The target is 6,7-dimethyl-8-ribityllumazine synthase from Xanthomonas oryzae pv. oryzae.

Target sequence: MTHYEGDLRPPTARFAIIASRWNARITDVLVAGARQSLAGNGIGEDAIDVIRVPGAWEIPVAANRVAQSGQHGAIIALGCVIRGDTRHYEHVADLCAEGLMSVQLQTGVPVLNGVLAVERVEDAEARAGGSHGNKGEECALAALELVNLMELLP

Starting minibinder: SLSGLSPEEQNERILNLFKLVGETMKERGESKEEIVEFLKYLFDLYRSNGYSVDKEDFKEFLKNWEEEYDEDEEEEEDEDDSQ

Folding the sequences together gives this model.
Amino acid sequence: MTHYEGDLRPPTARFAIIASRWNARITDVLVAGARQSLAGNGIGEDAIDVIRVPGAWEIPVAANRVAQSGQHGAIIALGCVIRGDTRHYEHVADLCAEGLMSVQLQTGVPVLNGVLAVERVEDAEARAGGSHGNKGEECALAALELVNLMELLP
Amino acid sequence: SLSGLSPEEQNERILNLFKLVGETMKERGESKEEIVEFLKYLFDLYRSNGYSVDKEDFKEFLKNWEEEYDEDEEEEEDEDDSQ
């Protein structure tokens, strides 16, 4: 029996951060968290691309283009959809997640879903520097682990 | 991740995060005043959640950040004037 597990040693891969502009005060903190985690694990700024899109709805199309380019080891999707921003915020969040899953399965490029879908702004703040840490940091660490794991898989 | 760090390590990591937030907001076109206001909000947020962020280090951070912002704006104005 062989066990495969990725570590956090810096791969030579590039990373793409795709961040929505909607609820920018939340997503800016998520982006900062992701950048800090990548840098803290040895990824130089020259290996990180930050791509901004209007909202979470636009993240999958950008992710698809980036994944198809073949230039990145992983994509970190960061966004925030809060109940009341749109009457159908669950629709936006669910279809974004489905789109991102499709991108990673079709291309083999890991896509880390850091798109927050919450009922209250306080719940987003809790995951963007508050009591529950920083979702961007978490996604970036998962991206590093996955890139290293994919190098090990047969 | 922060909760397992010493107070000194928390302070350093959180202030570096604030630097990155300021850079991200500036790249999006936020004003100096709006960025400073938000960084002060983040300082209060992190301290209210029990993280170690030193007040004097934060004041020094903001002073340095504002100076760096002003220097960047001066370079952009010089480029516009230089043709």
């Amino acid at each position: 029996m062989t066990h495969y597990e990725g570590d956090l040693r810096p791969p030579t891969a590039r990373f793409a951060i795709i961040a929505s502009r909607w609820n920018a005060r939340i997503t800016d903190v998520l982006v900062a968290g992701a950048r800090q985690s990548l840098a803290g694990n040895g990824i130089g700024e020259d290996a990180i691309d930050v791509i901004r899109v209007p909202g979470a709805w636009e993240i999958p199309v950008a992710a698809n283009r980036v994944a198809q380019s073949g230039q990145h080891g992983a994509i970190i999707a960061l966004g925030c959809v809060i109940r009341g921003d749109t009457r159908h915020y669950e629709h936006v969040a669910d279809l974004c997640a489905e789109g991102l899953m499709s991108v990673q399965l079709q291309t083999g490029v890991p896509v880390l879903n850091g798109v927050l879908a919450v009922e209250r702004v306080e719940d987003a703040e809790a995951r963007a520097g508050g009591s529950h840490g920083n979702k961007g940091e978490e996604c970036a660490l998962a991206a590093l682990e996955l890139v290293n794991l994919m190098e090990l898989l047969p | 991740s922060l909760s397992g760090l010493s107070p000194e390590e928390q302070n350093e990591r959180i202030l570096n995060l604030f630097k990155l937030v300021g850079e991200t907001m500036k790249e999006r076109g936020e004003s100096k005043e709006e960025i400073v206001e938000f960084l002060k909000y983040l300082f209060d947020l992190y301290r209210s959640n029990g993280y170690s962020v030193d007040k004097e280090d934060f004041k020094e951070f903001l002073k340095n950040w504002e100076e760096e912002y002003d220097e960047d704006e001066e370079e952009e104005e010089d480029e516009d004037d230089s043709q």

All structures and effects described here come from computation, and none from experiment.

## Candidate 1

What happens when the binder takes L17→F and L20→I in helix 1, with S82→N in its tail? It is predicted to bind better, and all three edits enter the baseline. Where L17 reaches only target A32, F17 spreads across V29, A32, G33 and Q36. Small alanine and glycine residues probably leave room for a ring on this target helix. I20 keeps leucine's partners and N82 has no steady one, but no edit is tested alone here.

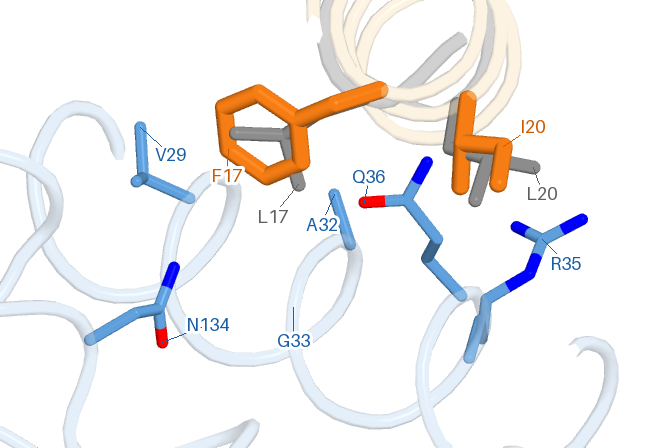
L17→F and L20→I beside target V29, A32, G33, R35 and Q36, with old side chains gray, new ones orange and target residues blue. Each close-up shows one of several predicted models, with close polar atoms joined by dashes; some don't hold up in repeat predictions, and the text doesn't count them.

## Candidate 2

How does the binder fare with I20→D, Y46→F in helix 2 and Y51→K in a loop? The calculation strongly disfavors the set and cannot place the binder reliably. Aspartate is a plausible cause: although target R35 is positive, a short, charged side chain may poorly replace isoleucine's packing against A32, R35 and Q36.

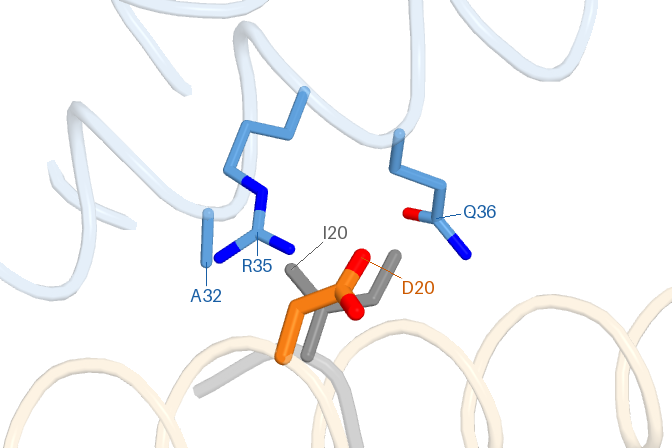
I20→D with target A32, R35 and Q36.

## Candidate 3

What about Y46→F by itself? This is a predicted gain, and F46 joins the baseline. Both rings rest on G129 in a target loop, so the contacts do not explain the difference. Perhaps tyrosine's hydroxyl gives up water without finding a partner. The result also points to I20→D or Y51→K as the trouble in candidate 2.

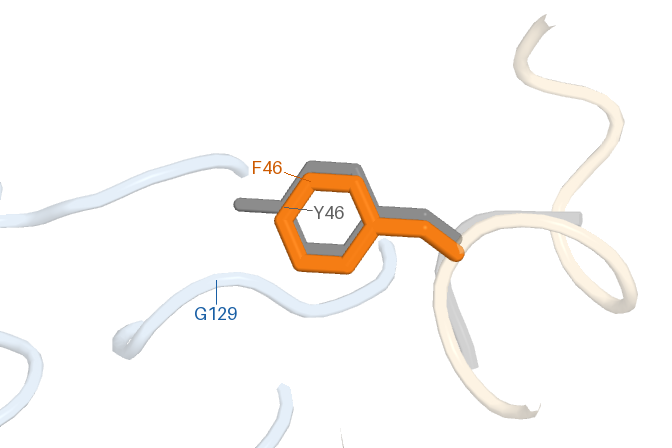
Y46→F beside target G129.

## Candidate 4

What follows from R13→S, F17→H and M25→K, all in helix 1? Binding is much less likely, by the model, and the binder's position becomes uncertain. In the baseline, R13 forms a salt bridge with target E137, F17 covers the patch around A32, and M25 leans on D28. Removing that charge pair while making two packing residues polar may undermine the whole helix's fit.

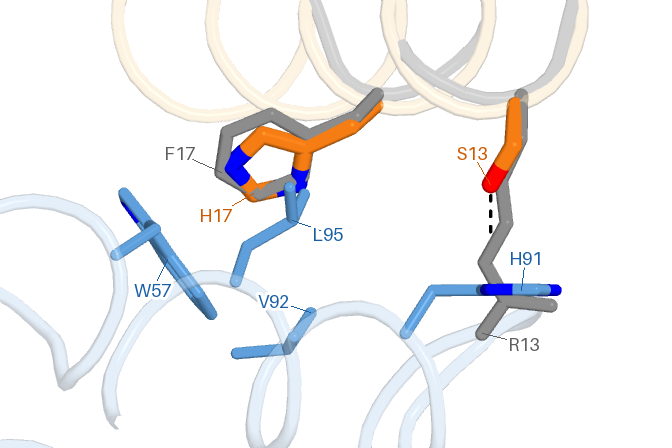
F17→H and R13→S, with the old binder laid onto the new pose near target W57, H91, V92 and L95.

## Candidate 5

Where do N16→T, F17→L and E33→K take the design? They bring a large predicted loss. Binder position 16 only grazes target Q36 either way, and position 33 has no stable contact. L17 touches target A32 and Q36 but gives up V29 and G33, which makes the missing ring the likeliest cause. New contacts elsewhere, including binder V21 against target V29, do not compensate.

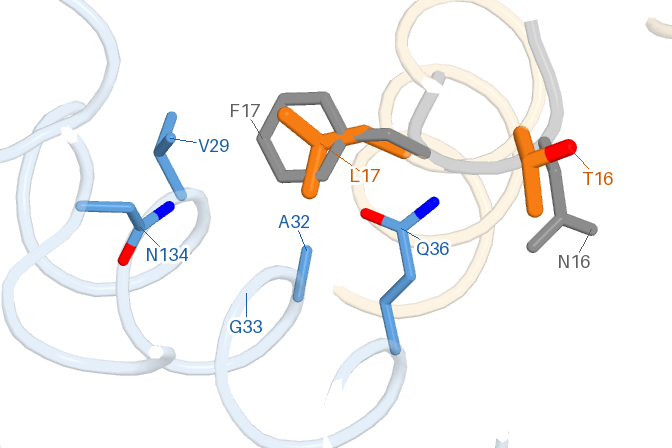
F17→L and N16→T with target V29, A32, G33 and Q36.

## Candidate 6

And if F17→L and I20→D come with E77→G in helix 3? The combination is predicted to be strongly deleterious, with no dependable binding arrangement. Binder E77 has no steady partner to lose, whereas F17 and I20, about a helical turn apart, both press on target A32. Shrinking one and charging the other probably dismantles a shared nonpolar surface.

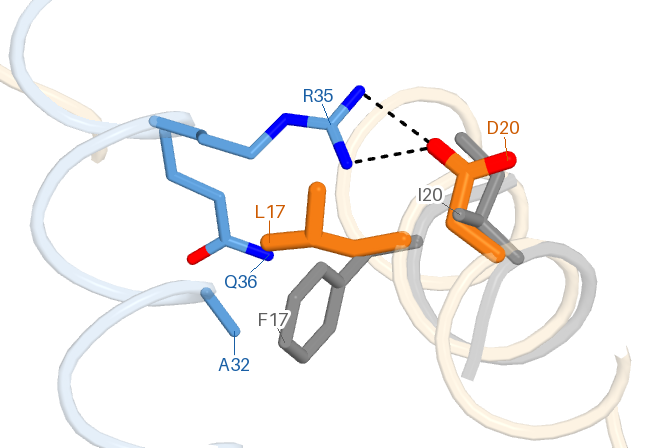
F17→L and I20→D near target A32, R35 and Q36, with the old binder overlaid on the new pose.

## Candidate 7

What does S1→A do at the binder's N-terminus? It is disfavored by the calculation, so serine stays. S1 only brushes target E137, while A1 makes a backbone hydrogen bond to it. Elsewhere, binder V21 loses target A32, and binder E27 loses its salt bridge to R35. Those distant losses may outweigh the local bond, so an edit needs judging across the whole interface.

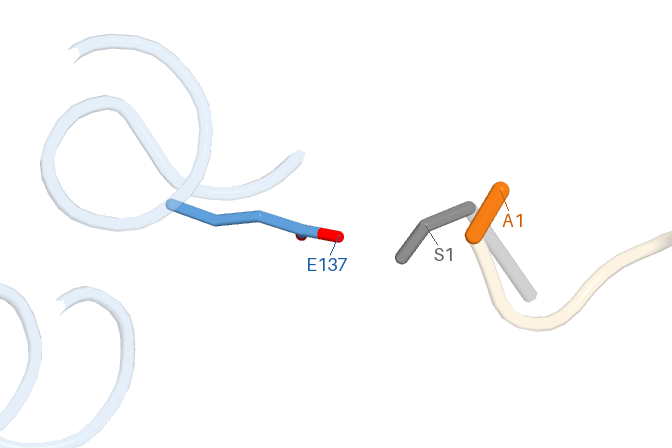
S1→A beside target E137.

## Candidate 8

How does the model treat S1→H together with F38→D and F46→G in helix 2? The candidate is predicted to bind far worse, and no clear pose emerges. The baseline's F38 lies against target R25 and V29, and F46 against G129. Both rings disappear, and glycine may also loosen the helix, though the three effects cannot be separated.

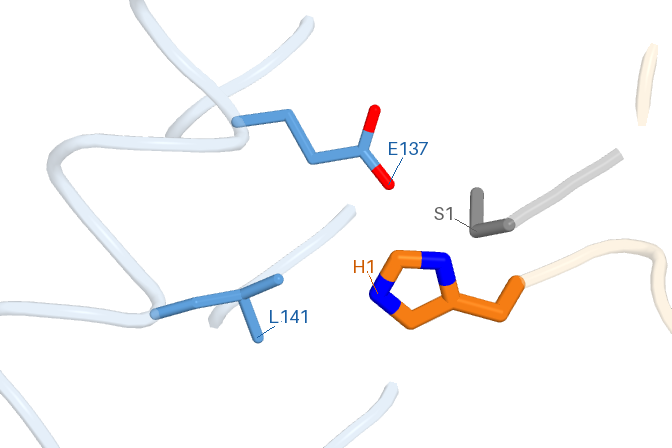
S1→H near target E137 and L141, with the old binder superimposed on the new pose.

## Candidate 9

What comes of I20→L, an exchange of isomers? The edit is predicted to be deleterious, and the baseline keeps isoleucine. Both side chains meet target A32, R35 and Q36, so their partners offer no explanation. Isoleucine branches closer to the backbone and may fit more snugly, which suggests that it contributes to the gain in candidate 1.

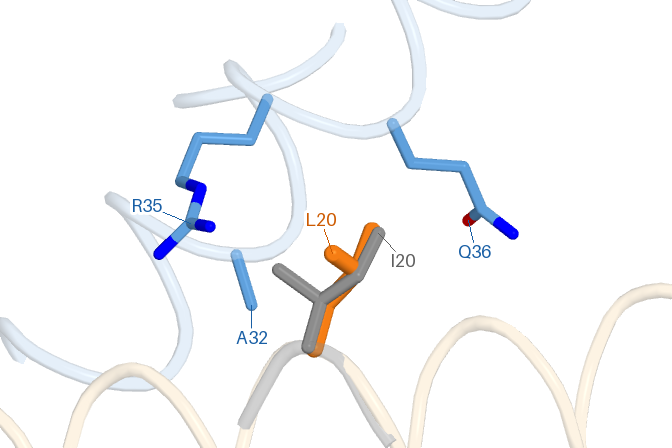
I20→L with target A32, R35 and Q36.

## Candidate 10

What is the effect of F17→T alone? By the model, the design is far less likely to bind. T17 hydrogen-bonds to target Q36, but the ring's packing on V29, A32 and G33 is gone, as is the salt bridge from binder E23 to target R35. This single edit suggests that covering the patch matters more than adding a polar bond at its edge.

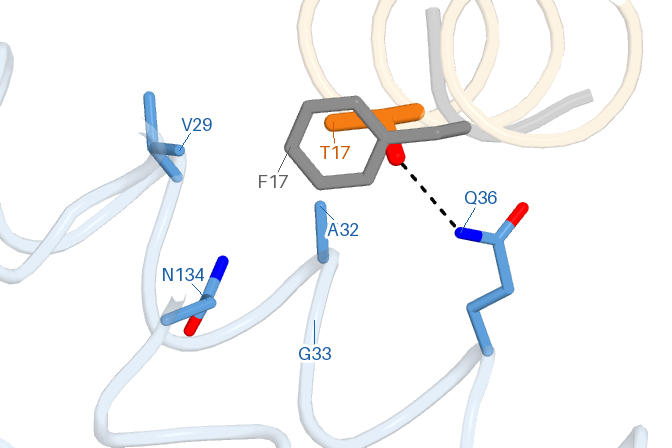
F17→T with target V29, A32, G33 and Q36.

## Candidate 11

How about N16→L, E23→Y and E27→D along helix 1? The predicted loss is large, and the docking is unreliable. In the baseline, both glutamates form salt bridges with target R35. Tyrosine removes one charge and aspartate shortens the other's reach, which may cost more than is saved by easing repulsion between binder E23 and target E45.

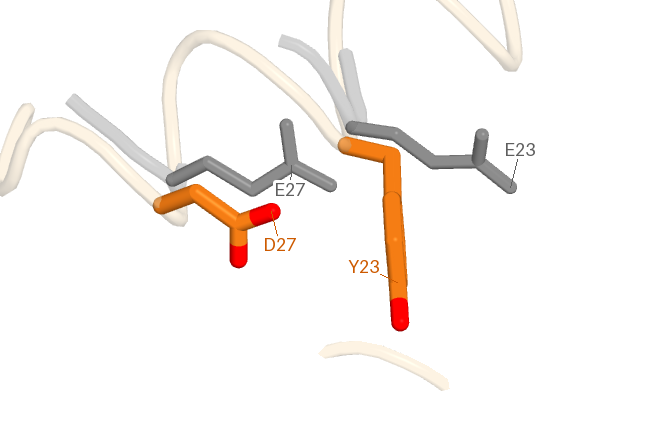
E23→Y and E27→D, with the old binder laid onto the new pose and no target residue close enough to draw.

## Candidate 12

What if N16→H and F17→L accompany E68→Q in helix 3? This set is heavily disfavored by the calculation, leaving no trustworthy pose. Binder N16 scarcely meets target Q36, and E68 has no lasting contact. Suspicion therefore falls again on removing the F17 ring, although a bulkier histidine next door could add to the cost.

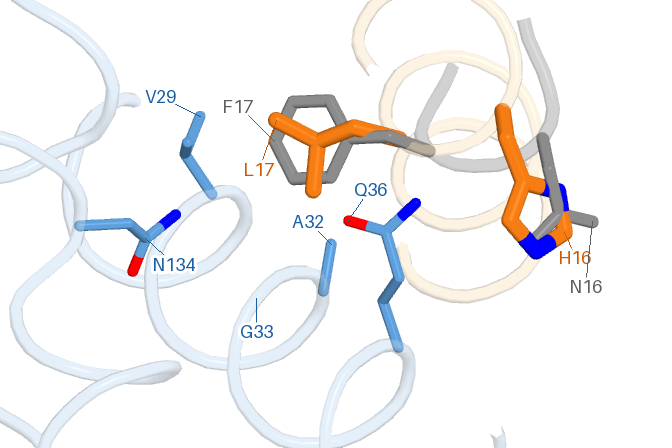
F17→L and N16→H with target V29, A32, G33 and Q36.

## Candidate 13

Which way do R13→K, F46→Y and the loop edit S52→H move the prediction? The candidate is predicted to bind worse. K13 keeps the backbone hydrogen bond to target Q36 but lacks the salt bridge to E137, perhaps because lysine is shorter. Y46 still sits on target G129, yet restores the hydroxyl whose removal is favored in candidate 3. Binder H52 finds no steady partner.

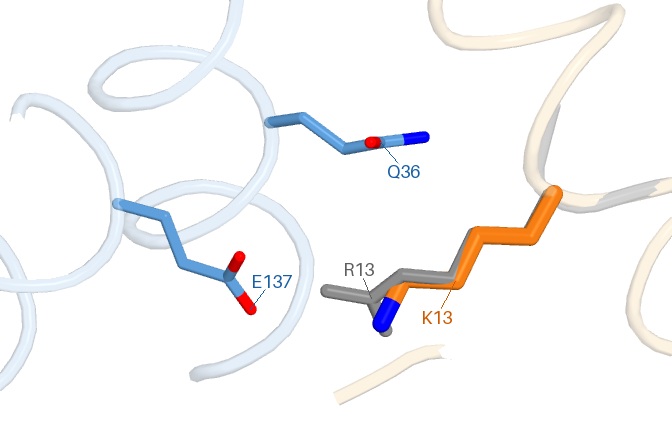
R13→K with target Q36 and E137.

## Candidate 14

What results from F17→L with E34→W and F38→Q in helix 2? Together they are predicted to be highly deleterious, and the model cannot settle on a placement. Binder E34 only skims target R25, but F17 and F38 converge on target V29 from separate helices. Replacing both rings plausibly strips much of the nonpolar cover from that valine.

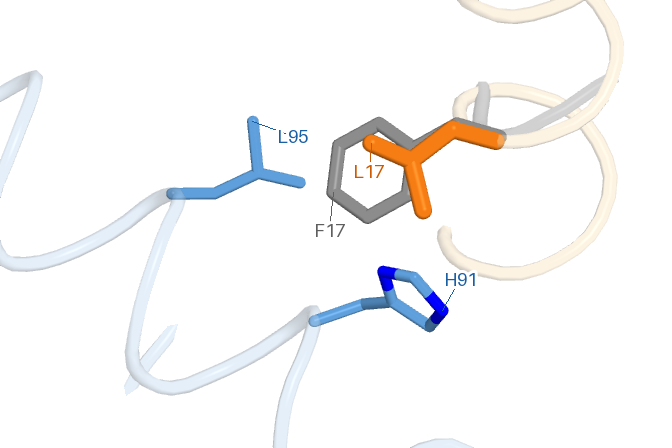
F17→L, with the old binder overlaid on the new pose near target H91 and L95.

## Candidate 15

How do R13→Y and T24→V in helix 1 fare with L45→R in helix 2? The calculation favors them, and all three pass into the baseline. Y13 trades the salt bridge with target E137 for a hydrogen bond, and packs against Q36 while keeping the backbone bond. V24 gives up threonine's hydrogen bond to target R35 but extends its packing from D28 and V31 to A32 and R35, as suits a nonpolar residue of similar shape.

Where L45 has no steady contact, the longer, positive R45 forms a salt bridge with target E125 and a hydrogen bond to the backbone of A128. Any of these edits could help, and none can be credited alone.

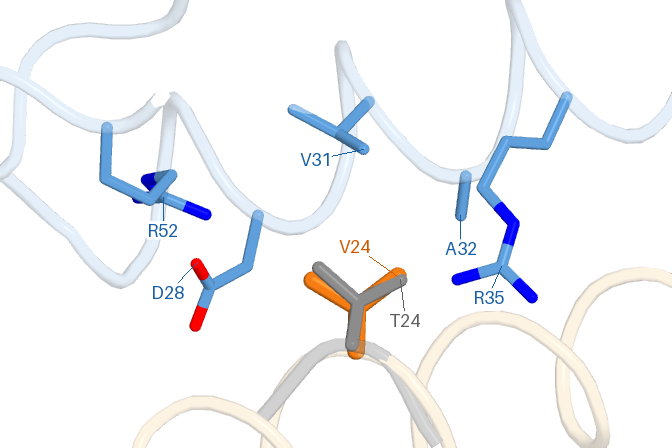
T24→V with target D28, V31, A32, R35 and R52.

## Candidate 16

What do N16→S, F17→L and N49→D make of this baseline? The result is predicted to bind much worse and is set aside. S16 gains a hydrogen bond to target Q36, and D49 only grazes the target loop from G129 to S131. L17 again lets go of target V29 and G33, and binder V24 loses A32. Added polar bonds once more seem a poor substitute for that packing.

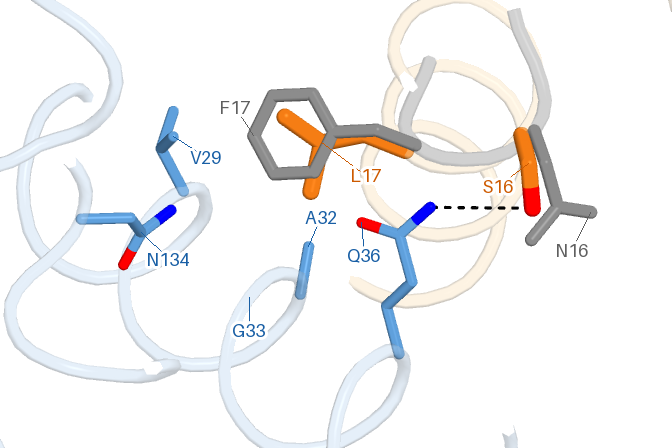
F17→L and N16→S with target V29, A32, G33 and Q36.

## What the predictions favor

Candidate 15 is the best design overall and is predicted to bind far better than the start. It carries R13→Y, L17→F, L20→I, T24→V, L45→R, Y46→F and S82→N.

Its sequence: SLSGLSPEEQNEYILNFFKIVGEVMKERGESKEEIVEFLKYLFDRFRSNGYSVDKEDFKEFLKNWEEEYDEDEEEEEDEDDNQ

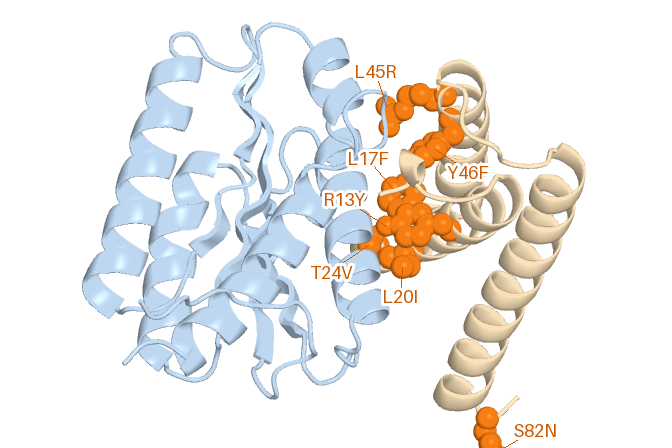
The whole final complex, with the target pale blue, the binder pale orange and side chains that differ from the start as orange spheres.

The predictions favor a nonpolar binder face against the target helix around V29, A32 and G33. Single edits support phenylalanine over threonine at binder position 17, isoleucine over leucine at 20, and phenylalanine over tyrosine at 46, opposite target G129. Binder V21, V24, F38 and L42 extend the packing, though none is tested alone.

Around this core, the favored design matches the target's charges: binder E23 and E27 pair with R35, R28 with D28, and R45 with E125, while Y13 and Y41 hydrogen-bond to target E137 and E125, respectively. The calculation argues against smaller or polar residues at binder position 17, even when they add a hydrogen bond, and against alanine at 1. On the weaker evidence of combined edits, it also disfavors aspartate at 20, polar residues at 38 and disturbing the glutamates that face target R35.